The target is a bacterial toxin of the BrnT family.

Target sequence: MRKHGVDFADAATIFDDPLAVTVPDEGTEESRFVTIGSDAQARVLVVVYVWRDVRIRIISARRASRSEWRQYEG

Starting nanobody, numbered sequentially along the chain: QVQLQESGGGLVQAGGSLRLSCKASGITFSRFHMTWYRQAPGKERELVALIFRNGSKATVDSVKGRFTISRDNVQNTVYLEMNNLKPEDTAVYYCNALDPSLGVNYWGQGTQVTVSS

Modelled complex:
């Protein structure tokens, strides 16, 4: 577990969540996105990543806040 | 052995629509994230849209509301629906398949989209 949240290997499992929601990260010129989804341990995470050079590079991963959890649940 | 074949490109008038397809073989398609890129003459290849293996998807801002990516894991095909096309969308469009576990990726050969004014 990294100091400020979530091991990136665990974070990558949110891309198996059929309920995950992805939006572009506005205001950047790079291909940067935010996905809210549940990981393999049933934690709801907020993951920021770039889609560059045909690779996903996770920038940050953290547990969702209360308000973000509500957005995820819809 | 691994092949991605794009189709559906062509010449269309501004405001028109096209649907691109990319059919995959030689991979376990449902394990892959799929993307569409495009490259206009004299420009770098740029991301257009992505769809994760779980179906979550997004488009870049320049095509938001006009382009839609989708996938069919039974037909091993990813689609790009392009509506309200503009001359600025003229490019060769490429699909890419990324295995997120192995970090390997594969490219299609591309399909030309030309939007006339």
């Amino acid at each position: 577990m990294r100091k400020h949240g979530v091991d990136f290997a665990d974070a990558a499992t949110i891309f198996d969540d059929p309920l995950a929601v992805t939006v572009p990260d506005e205001g950047t010129e790079e291909s940067r996105f935010v996905t809210i989804g549940s990981d393999a341990q049933a934690r709801v995470l907020v993951v920021v990543y770039v889609w560059r050079d045909v690779r996903i590079r996770i920038i940050s991963a953290r547990r969702a806040s209360r308000s973000e959890w509500r957005q995820y649940e819809g | 052995q691994v092949q991605l074949q794009e189709s559906g490109g062509g010449l269309v008038q501004a405001g028109g629509s096209l649907r691109l397809s990319c059919k995959a073989s030689g991979i376990t398609f449902s394990r892959f994230h799929m993307t569409w890129y495009r490259q206009a003459p004299g420009k770098e290849r740029e991301l257009v849209a992505l769809i994760f293996r779980n179906g979550s998807k997004a488009t870049v801002d320049s095509v938001k509301g006009r382009f839609t990516i989708s996938r069919d894991n039974v037909q091993n095909t990813v689609y790009l629906e392009m509506n309200n096309l503009k001359p600025e969308d003229t490019a060769v469009y490429y699909c890419n398949a990324l295995d997120p576990s192995l970090g390997v990726n594969y490219w299609g050969q591309g399909t030309q989209v030309t939007v006339s004014s």

All structures and binding outcomes here are computed predictions, with no experiment behind them.

## Trial 1: Position 33

Against the starting design, the H33->W variant wins on predicted affinity. With histidine at this CDR1 position, the binder has no reliable pose. Tryptophan settles against the target's F15, W51 and I56, a nonpolar patch that plausibly prefers a hydrophobic partner to a polar imidazole. This variant becomes the working design.

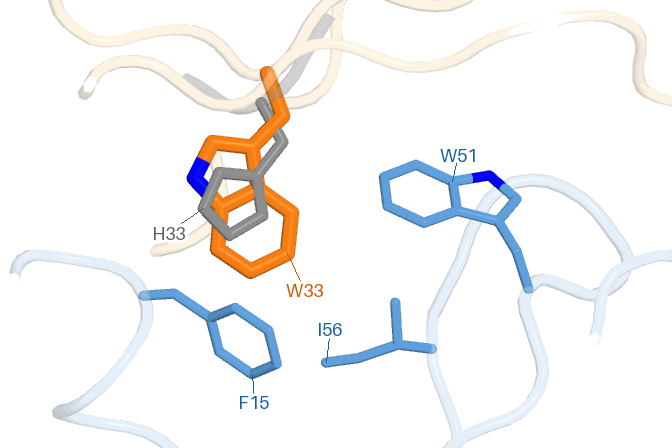
H33->W beside the target's F15, W51 and I56, with the old side chain gray, the new one orange and target residues blue. Dashes in these pictures mark polar contacts in a single prediction; the description keeps to bonds found in a majority of the models.

## Trial 2: Position 52

F52->I probably impairs binding severely. In CDR2, F52 rests against three target aromatics, F15, Y49 and W51; with isoleucine, the binder has no well-defined placement. A short, branched chain likely cannot reproduce the ring's flat contact surface. F52 stays.

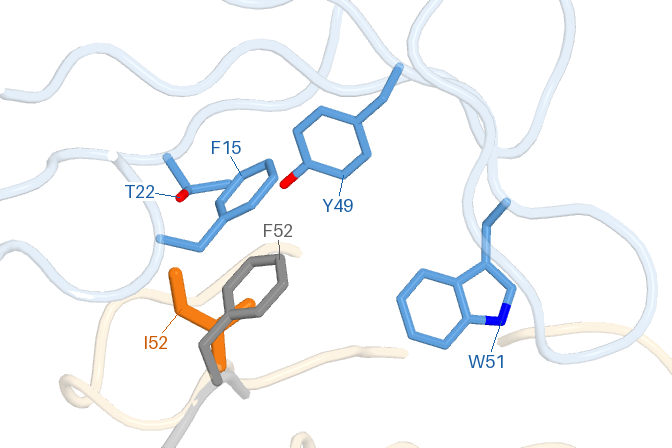
F52->I with the target's F15, T22, Y49 and W51.

## Trial 3: Position 99

The D99->R variant's affinity probably stays level with the working design. D99, in CDR3, has no lasting contact, whereas arginine forms a salt bridge with the target's D16. The pose also shifts: binder W33 and Y37 reach target Y49 and D53, respectively, while binder L47 leaves target S31 and F33, and binder F52 leaves target F15. Gains and losses may cancel, and the swap is set aside.

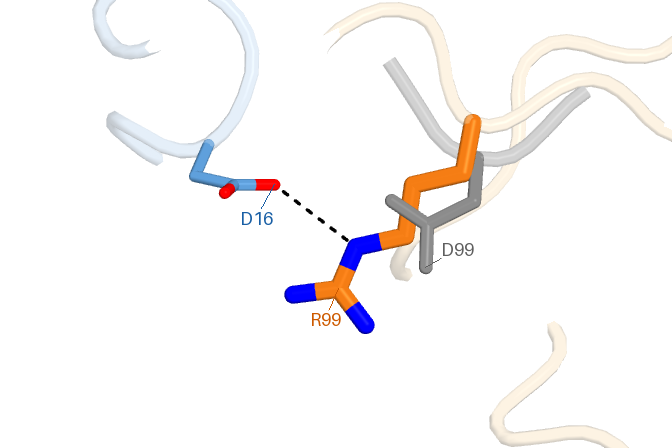
D99->R near the target's D16, with the old binder laid onto the new pose.

## Trial 4: Position 52

F52->L leaves the binder's predicted hold on the target looser. Phenylalanine's contacts with target F15, Y49 and W51 again give way to an uncertain pose. Since neither leucine nor isoleucine can stand in, this site appears to need aromatic shape as well as hydrophobicity. F52 is retained.

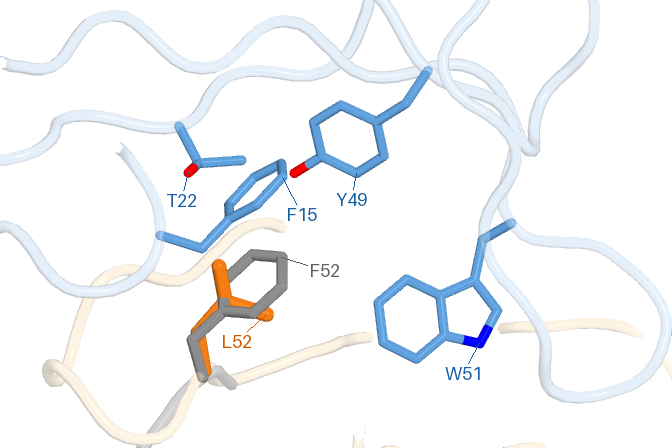
F52->L with the target's F15, T22, Y49 and W51.

## Trial 5: Position 56

Against the working design, the S56->D variant wins on computed affinity. The CDR2 serine hydrogen-bonds to the backbone of target A20 and T22, and to the T22 side chain. Aspartate gives up the A20 bond, keeps both bonds to T22 and lies against A20, V21 and T22. Its carboxylate, a strong acceptor, may suit the donors along this strand. D56 is carried forward.

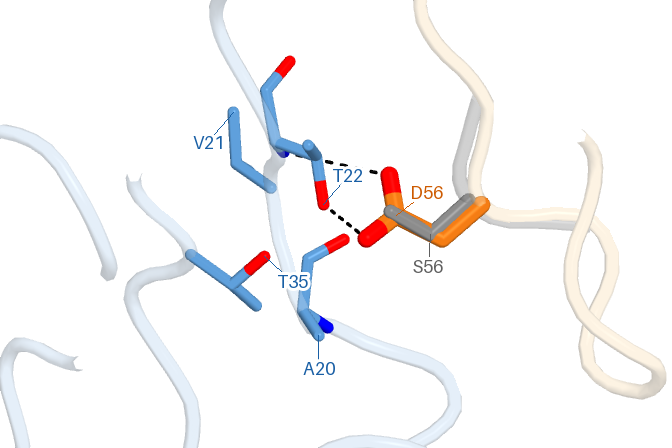
S56->D with the target's A20, V21, T22 and T35.

## Trial 6: Positions 50 and 57

L50->S/K57->R probably weakens binding greatly. Both sit in CDR2, where L50 contacts the target's F33 and W51 and K57 only grazes its T22. The variant has no dependable pose. Losing leucine's nonpolar bulk is the likelier cause, though the pair does not separate the effects. Neither swap is kept.

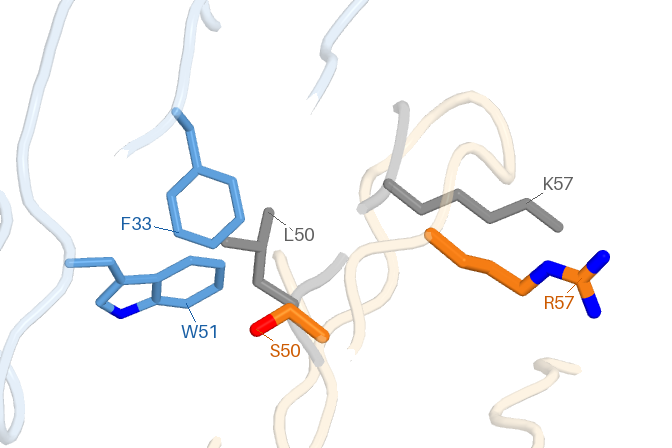
L50->S/K57->R with the target's F33 and W51.

## Trial 7: Positions 50 and 52

The L50->M/F52->I variant's affinity probably sinks far below the working design. The original residues together cover target F15, F33, Y49 and W51, and without them the binder's placement is unresolved. F52->I was already very damaging alone, so this says little about methionine. Both swaps are dropped.

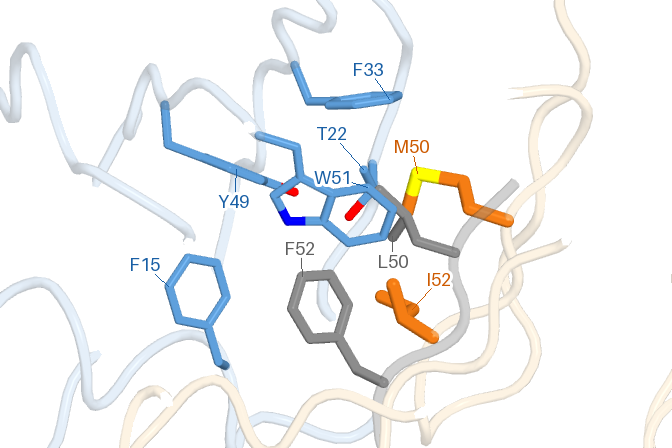
L50->M/F52->I with the target's F15, T22, F33, Y49 and W51.

## Trial 8: Position 50

L50->E leaves the modelled hold on the target much looser, and no clear pose emerges. Glutamate would bring a charge to where leucine meets the rings of target F33 and W51. Stripping water from a carboxylate without supplying a polar partner is costly, which may explain the loss. L50 remains.

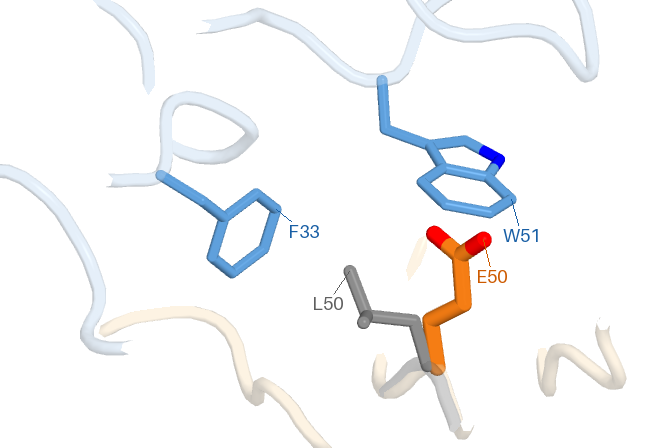
L50->E near the target's F33 and W51, with the variant laid onto the earlier design's pose.

## Trial 9: Position 58

Against the working design, the A58->Y variant comes out ahead on predicted affinity. The CDR2 alanine touches target T22 and F33; tyrosine spans P24 and F33, offering a broad face to both rings.

The pose shifts too. Binder W33 gains target Y49, and framework Y37 meets target D53 and bonds to its backbone. Binder L47 loses target F33, and binder F52 loses target F15 and Y49. A similar rearrangement brought no benefit with D99->R, so the tyrosine's own packing is the likelier explanation. Y58 joins the working design.

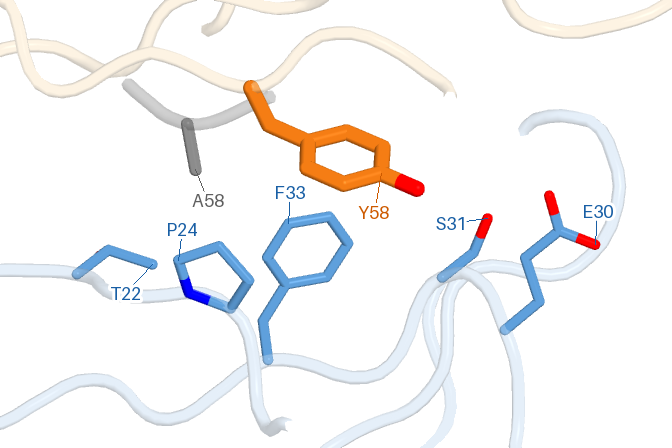
A58->Y with the target's T22, P24, E30, S31 and F33.

## Trial 10: Position 98

L98->Y probably makes no difference to binding. The CDR3 leucine touches only target W51, while tyrosine adds R55 and I56 and hydrogen-bonds to the I56 backbone. Binder Y58 and N105 also gain bonds, to target S31 and the V54 backbone respectively, though binder Y37 loses its packing on target D53. These contacts do not explain the tie, and the swap is not adopted.

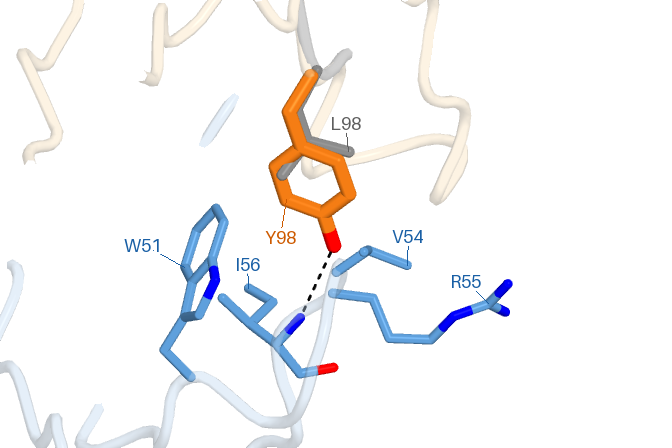
L98->Y with the target's W51, V54, R55 and I56.

## Trial 11: Positions 98 and 99

The L98->Y/D99->R variant's affinity probably rises above the working design. Tyrosine again extends from target W51 to R55 and I56, with the backbone bond, and arginine replaces an unengaged aspartate to pair with target D16. Binder P100 gains target I56 and binder N105 bonds to the target's V54 backbone, while binder Y37, L50 and N105 each shed a packing contact.

Each swap tied alone, although D99->R was tried on an earlier design. Together they may secure CDR3 to both the helix carrying D16 and the strand carrying I56. Both are carried forward.

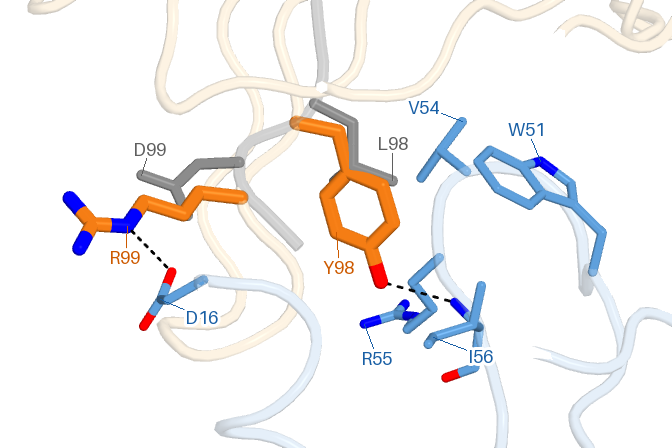
L98->Y/D99->R with the target's D16, W51, V54, R55 and I56.

## Trial 12: Position 31

R31->K leaves the predicted hold on the target as it was. Neither side chain at this CDR1 position makes a persistent contact, so exchanging one positive charge for another presumably matters little. R31 stays.

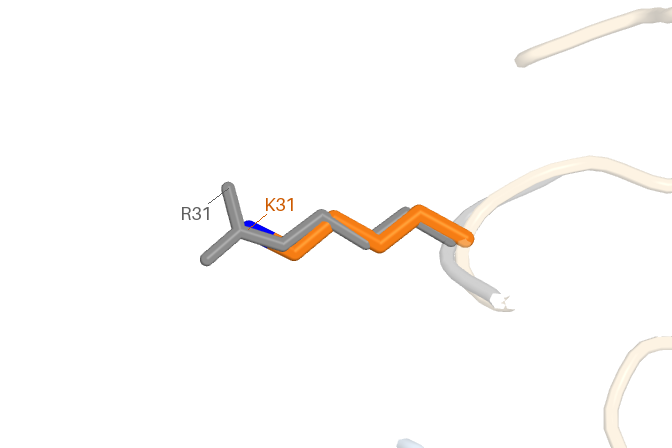
R31->K, with no target residue close enough to be drawn.

## Trial 13: Positions 33 and 99

Against the working design, the W33->H/R99->T variant loses on predicted affinity. Tryptophan covers target F15, Y49, W51 and I56, whereas histidine keeps only F15, adding a bond to its backbone. Threonine merely brushes target D16, so the salt bridge goes. Binder Y58 and Y98 also lose some packing, while binder Y37, L50 and F52 gain some. Either swap could be responsible, and neither is kept.

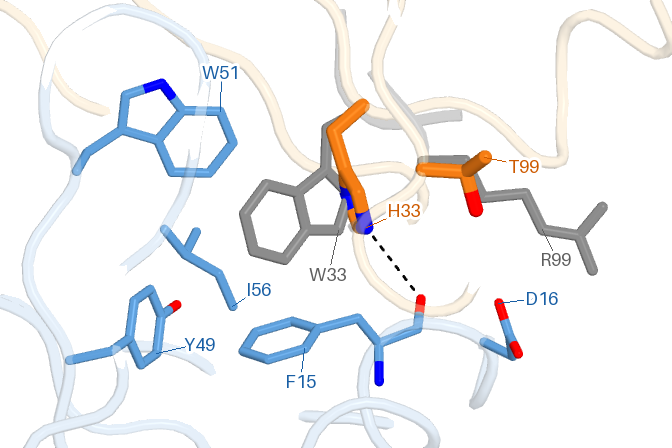
W33->H/R99->T with the target's F15, D16, Y49, W51 and I56.

## Trial 14: Positions 35 and 100

T35->M/P100->I probably impairs binding sharply. In CDR1, methionine presses against target W51, which threonine scarcely reaches. In CDR3, isoleucine retains proline's partners, target F15 and I56. Elsewhere, binder Y37 and N105 gain packing, but binder D56 loses its bond to the target's T22 backbone and binder Y98 its packing on target I56. Crowding at W51 or loss of proline's rigidity might be to blame; the contacts do not settle it. Both swaps are discarded.

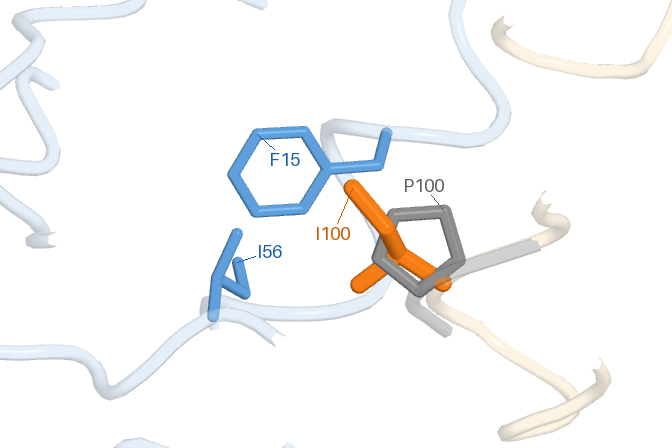
P100->I with the target's F15 and I56.

## Trial 15: Position 54

The N54->G variant's affinity probably stays level with the working design. The CDR2 asparagine bonds to the backbone of target A20, while glycine only skims P18 in the same loop. Binder D56 gains packing on target T22, which may compensate, or the lost bond may be worth little. N54 is retained.

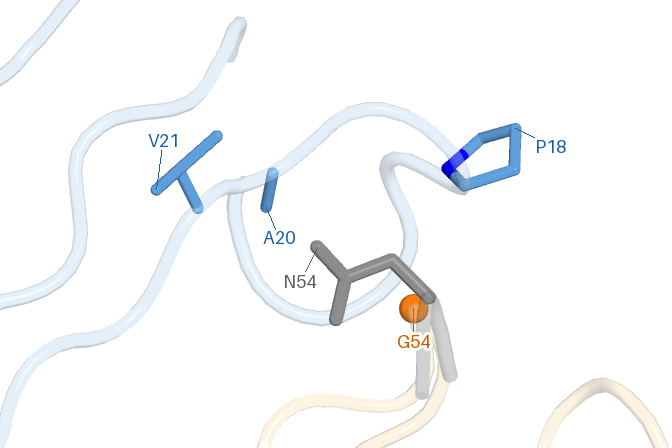
N54->G with the target's P18, A20 and V21.

## Trial 16: Position 53

R53->V leaves the computed hold on the target essentially unchanged. This CDR2 arginine bonds to the backbone of target D16 and leans on P18; valine keeps only the P18 contact. The bond and the positive charge both appear dispensable here. R53 stays.

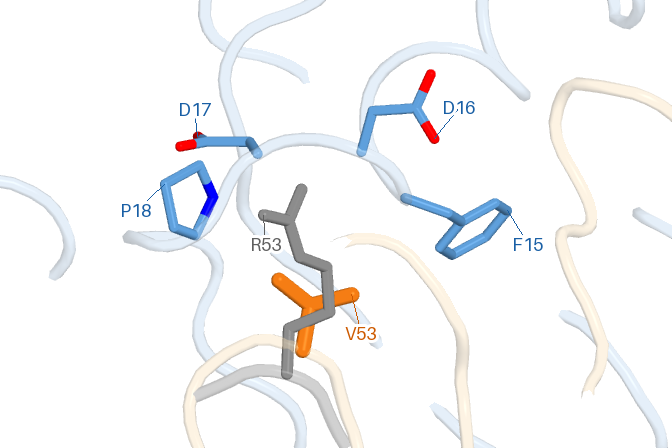
R53->V with the target's F15, D16, D17 and P18.

## Trial 17: Position 33

Against the working design, the W33->I variant wins on predicted affinity. Isoleucine touches only target W51, where tryptophan also reached F15, Y49 and I56. Binder Y37, F52 and D56 gain packing on target D53, Y49 and T22, respectively, while binder Y58 loses target P24. The contacts alone do not account for the gain, but a compact side chain may preserve the nonpolar character that histidine lacks while letting its neighbours settle. I33 enters the working design.

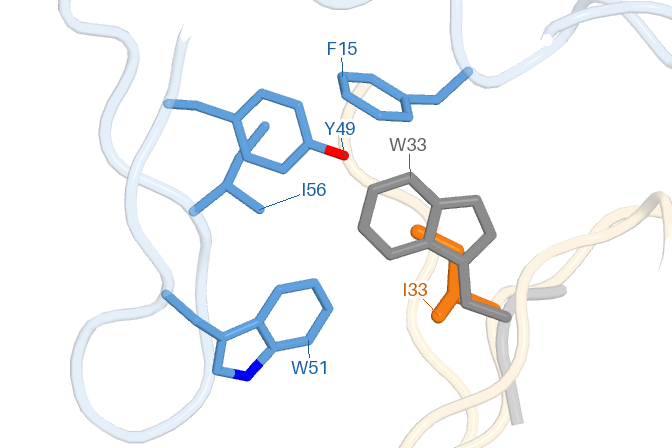
W33->I with the target's F15, Y49, W51 and I56.

## Trial 18: Positions 56 and 105

D56->H/N105->F probably weakens binding. Histidine preserves aspartate's packing and backbone bond at target T22, but not its negative charge. In CDR3, phenylalanine still touches target V54 but loses asparagine's bond to that backbone. Binder F52 gains target F33. The missing charge or the missing bond could explain the decline, and neither swap is adopted.

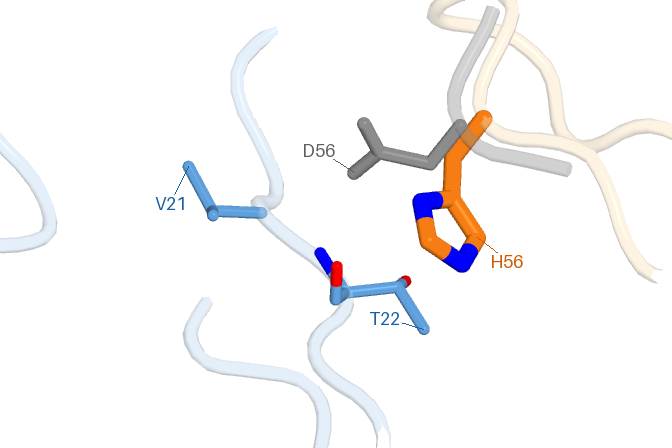
D56->H with the target's V21 and T22.

## Trial 19: Positions 50 and 99

The L50->V/R99->K variant's affinity probably stays level with the working design. Valine keeps leucine's contact with target W51, while lysine hardly reaches target D16 and loses arginine's salt bridge. Binder F52 trades target Y49 for W51, binder I33 leaves target W51, and binder Y58 moves its hydrogen bonding from the target's S31 side chain to E30 and the S31 backbone. These adjustments may offset the lost bridge. The working design is unchanged.

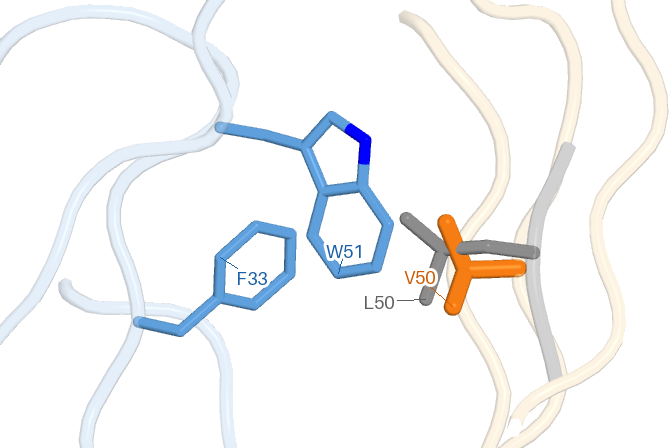
L50->V with the target's F33 and W51.

## The best design and what the target favors

The best design is the one from trial 17. It carries H33->I/S56->D/A58->Y/L98->Y/D99->R, has a confidently modelled interface and is predicted to bind far better than the start.

Final sequence: QVQLQESGGGLVQAGGSLRLSCKASGITFSRFIMTWYRQAPGKERELVALIFRNGDKYTVDSVKGRFTISRDNVQNTVYLEMNNLKPEDTAVYYCNAYRPSLGVNYWGQGTQVTVSS

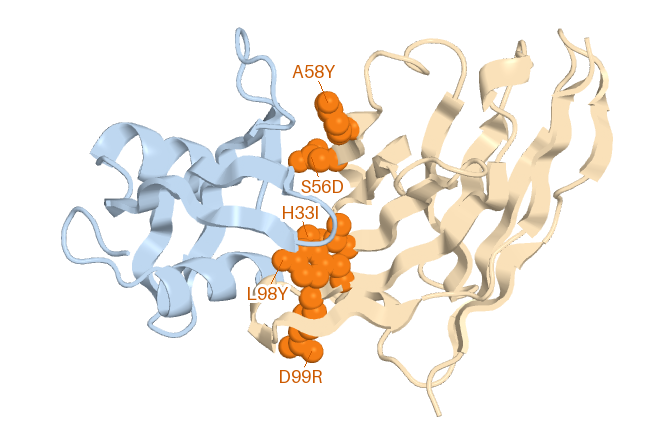
The final complex, with the target pale blue, the binder pale orange and side chains that differ from the start as orange spheres.

The predictions favor a nonpolar core around the target's W51 and the neighbouring F15, F33 and Y49. On the binder, that means an aromatic ring at 52 and hydrophobic side chains at 33 and 50. Isoleucine is preferred to the larger tryptophan at 33 in the mature interface, and leucine suits 50, with valine tolerated alongside K99.

Around this core, they favor binder D56 bonding to the target's T22 strand and binder Y58 lying against target S31 and F33. In CDR3, they favor Y98 and R99 together, reaching the target's I56 backbone and D16. Binder framework residues Y37 and R45 also engage target D53, though neither was varied. Binder positions 31, 53 and 54 tolerate the swaps tried.

The predictions argue against isoleucine or leucine at 52 and glutamate at 50. They also disfavor L50->S/K57->R, W33->H/R99->T, T35->M/P100->I and D56->H/N105->F, without singling out either member of each pair.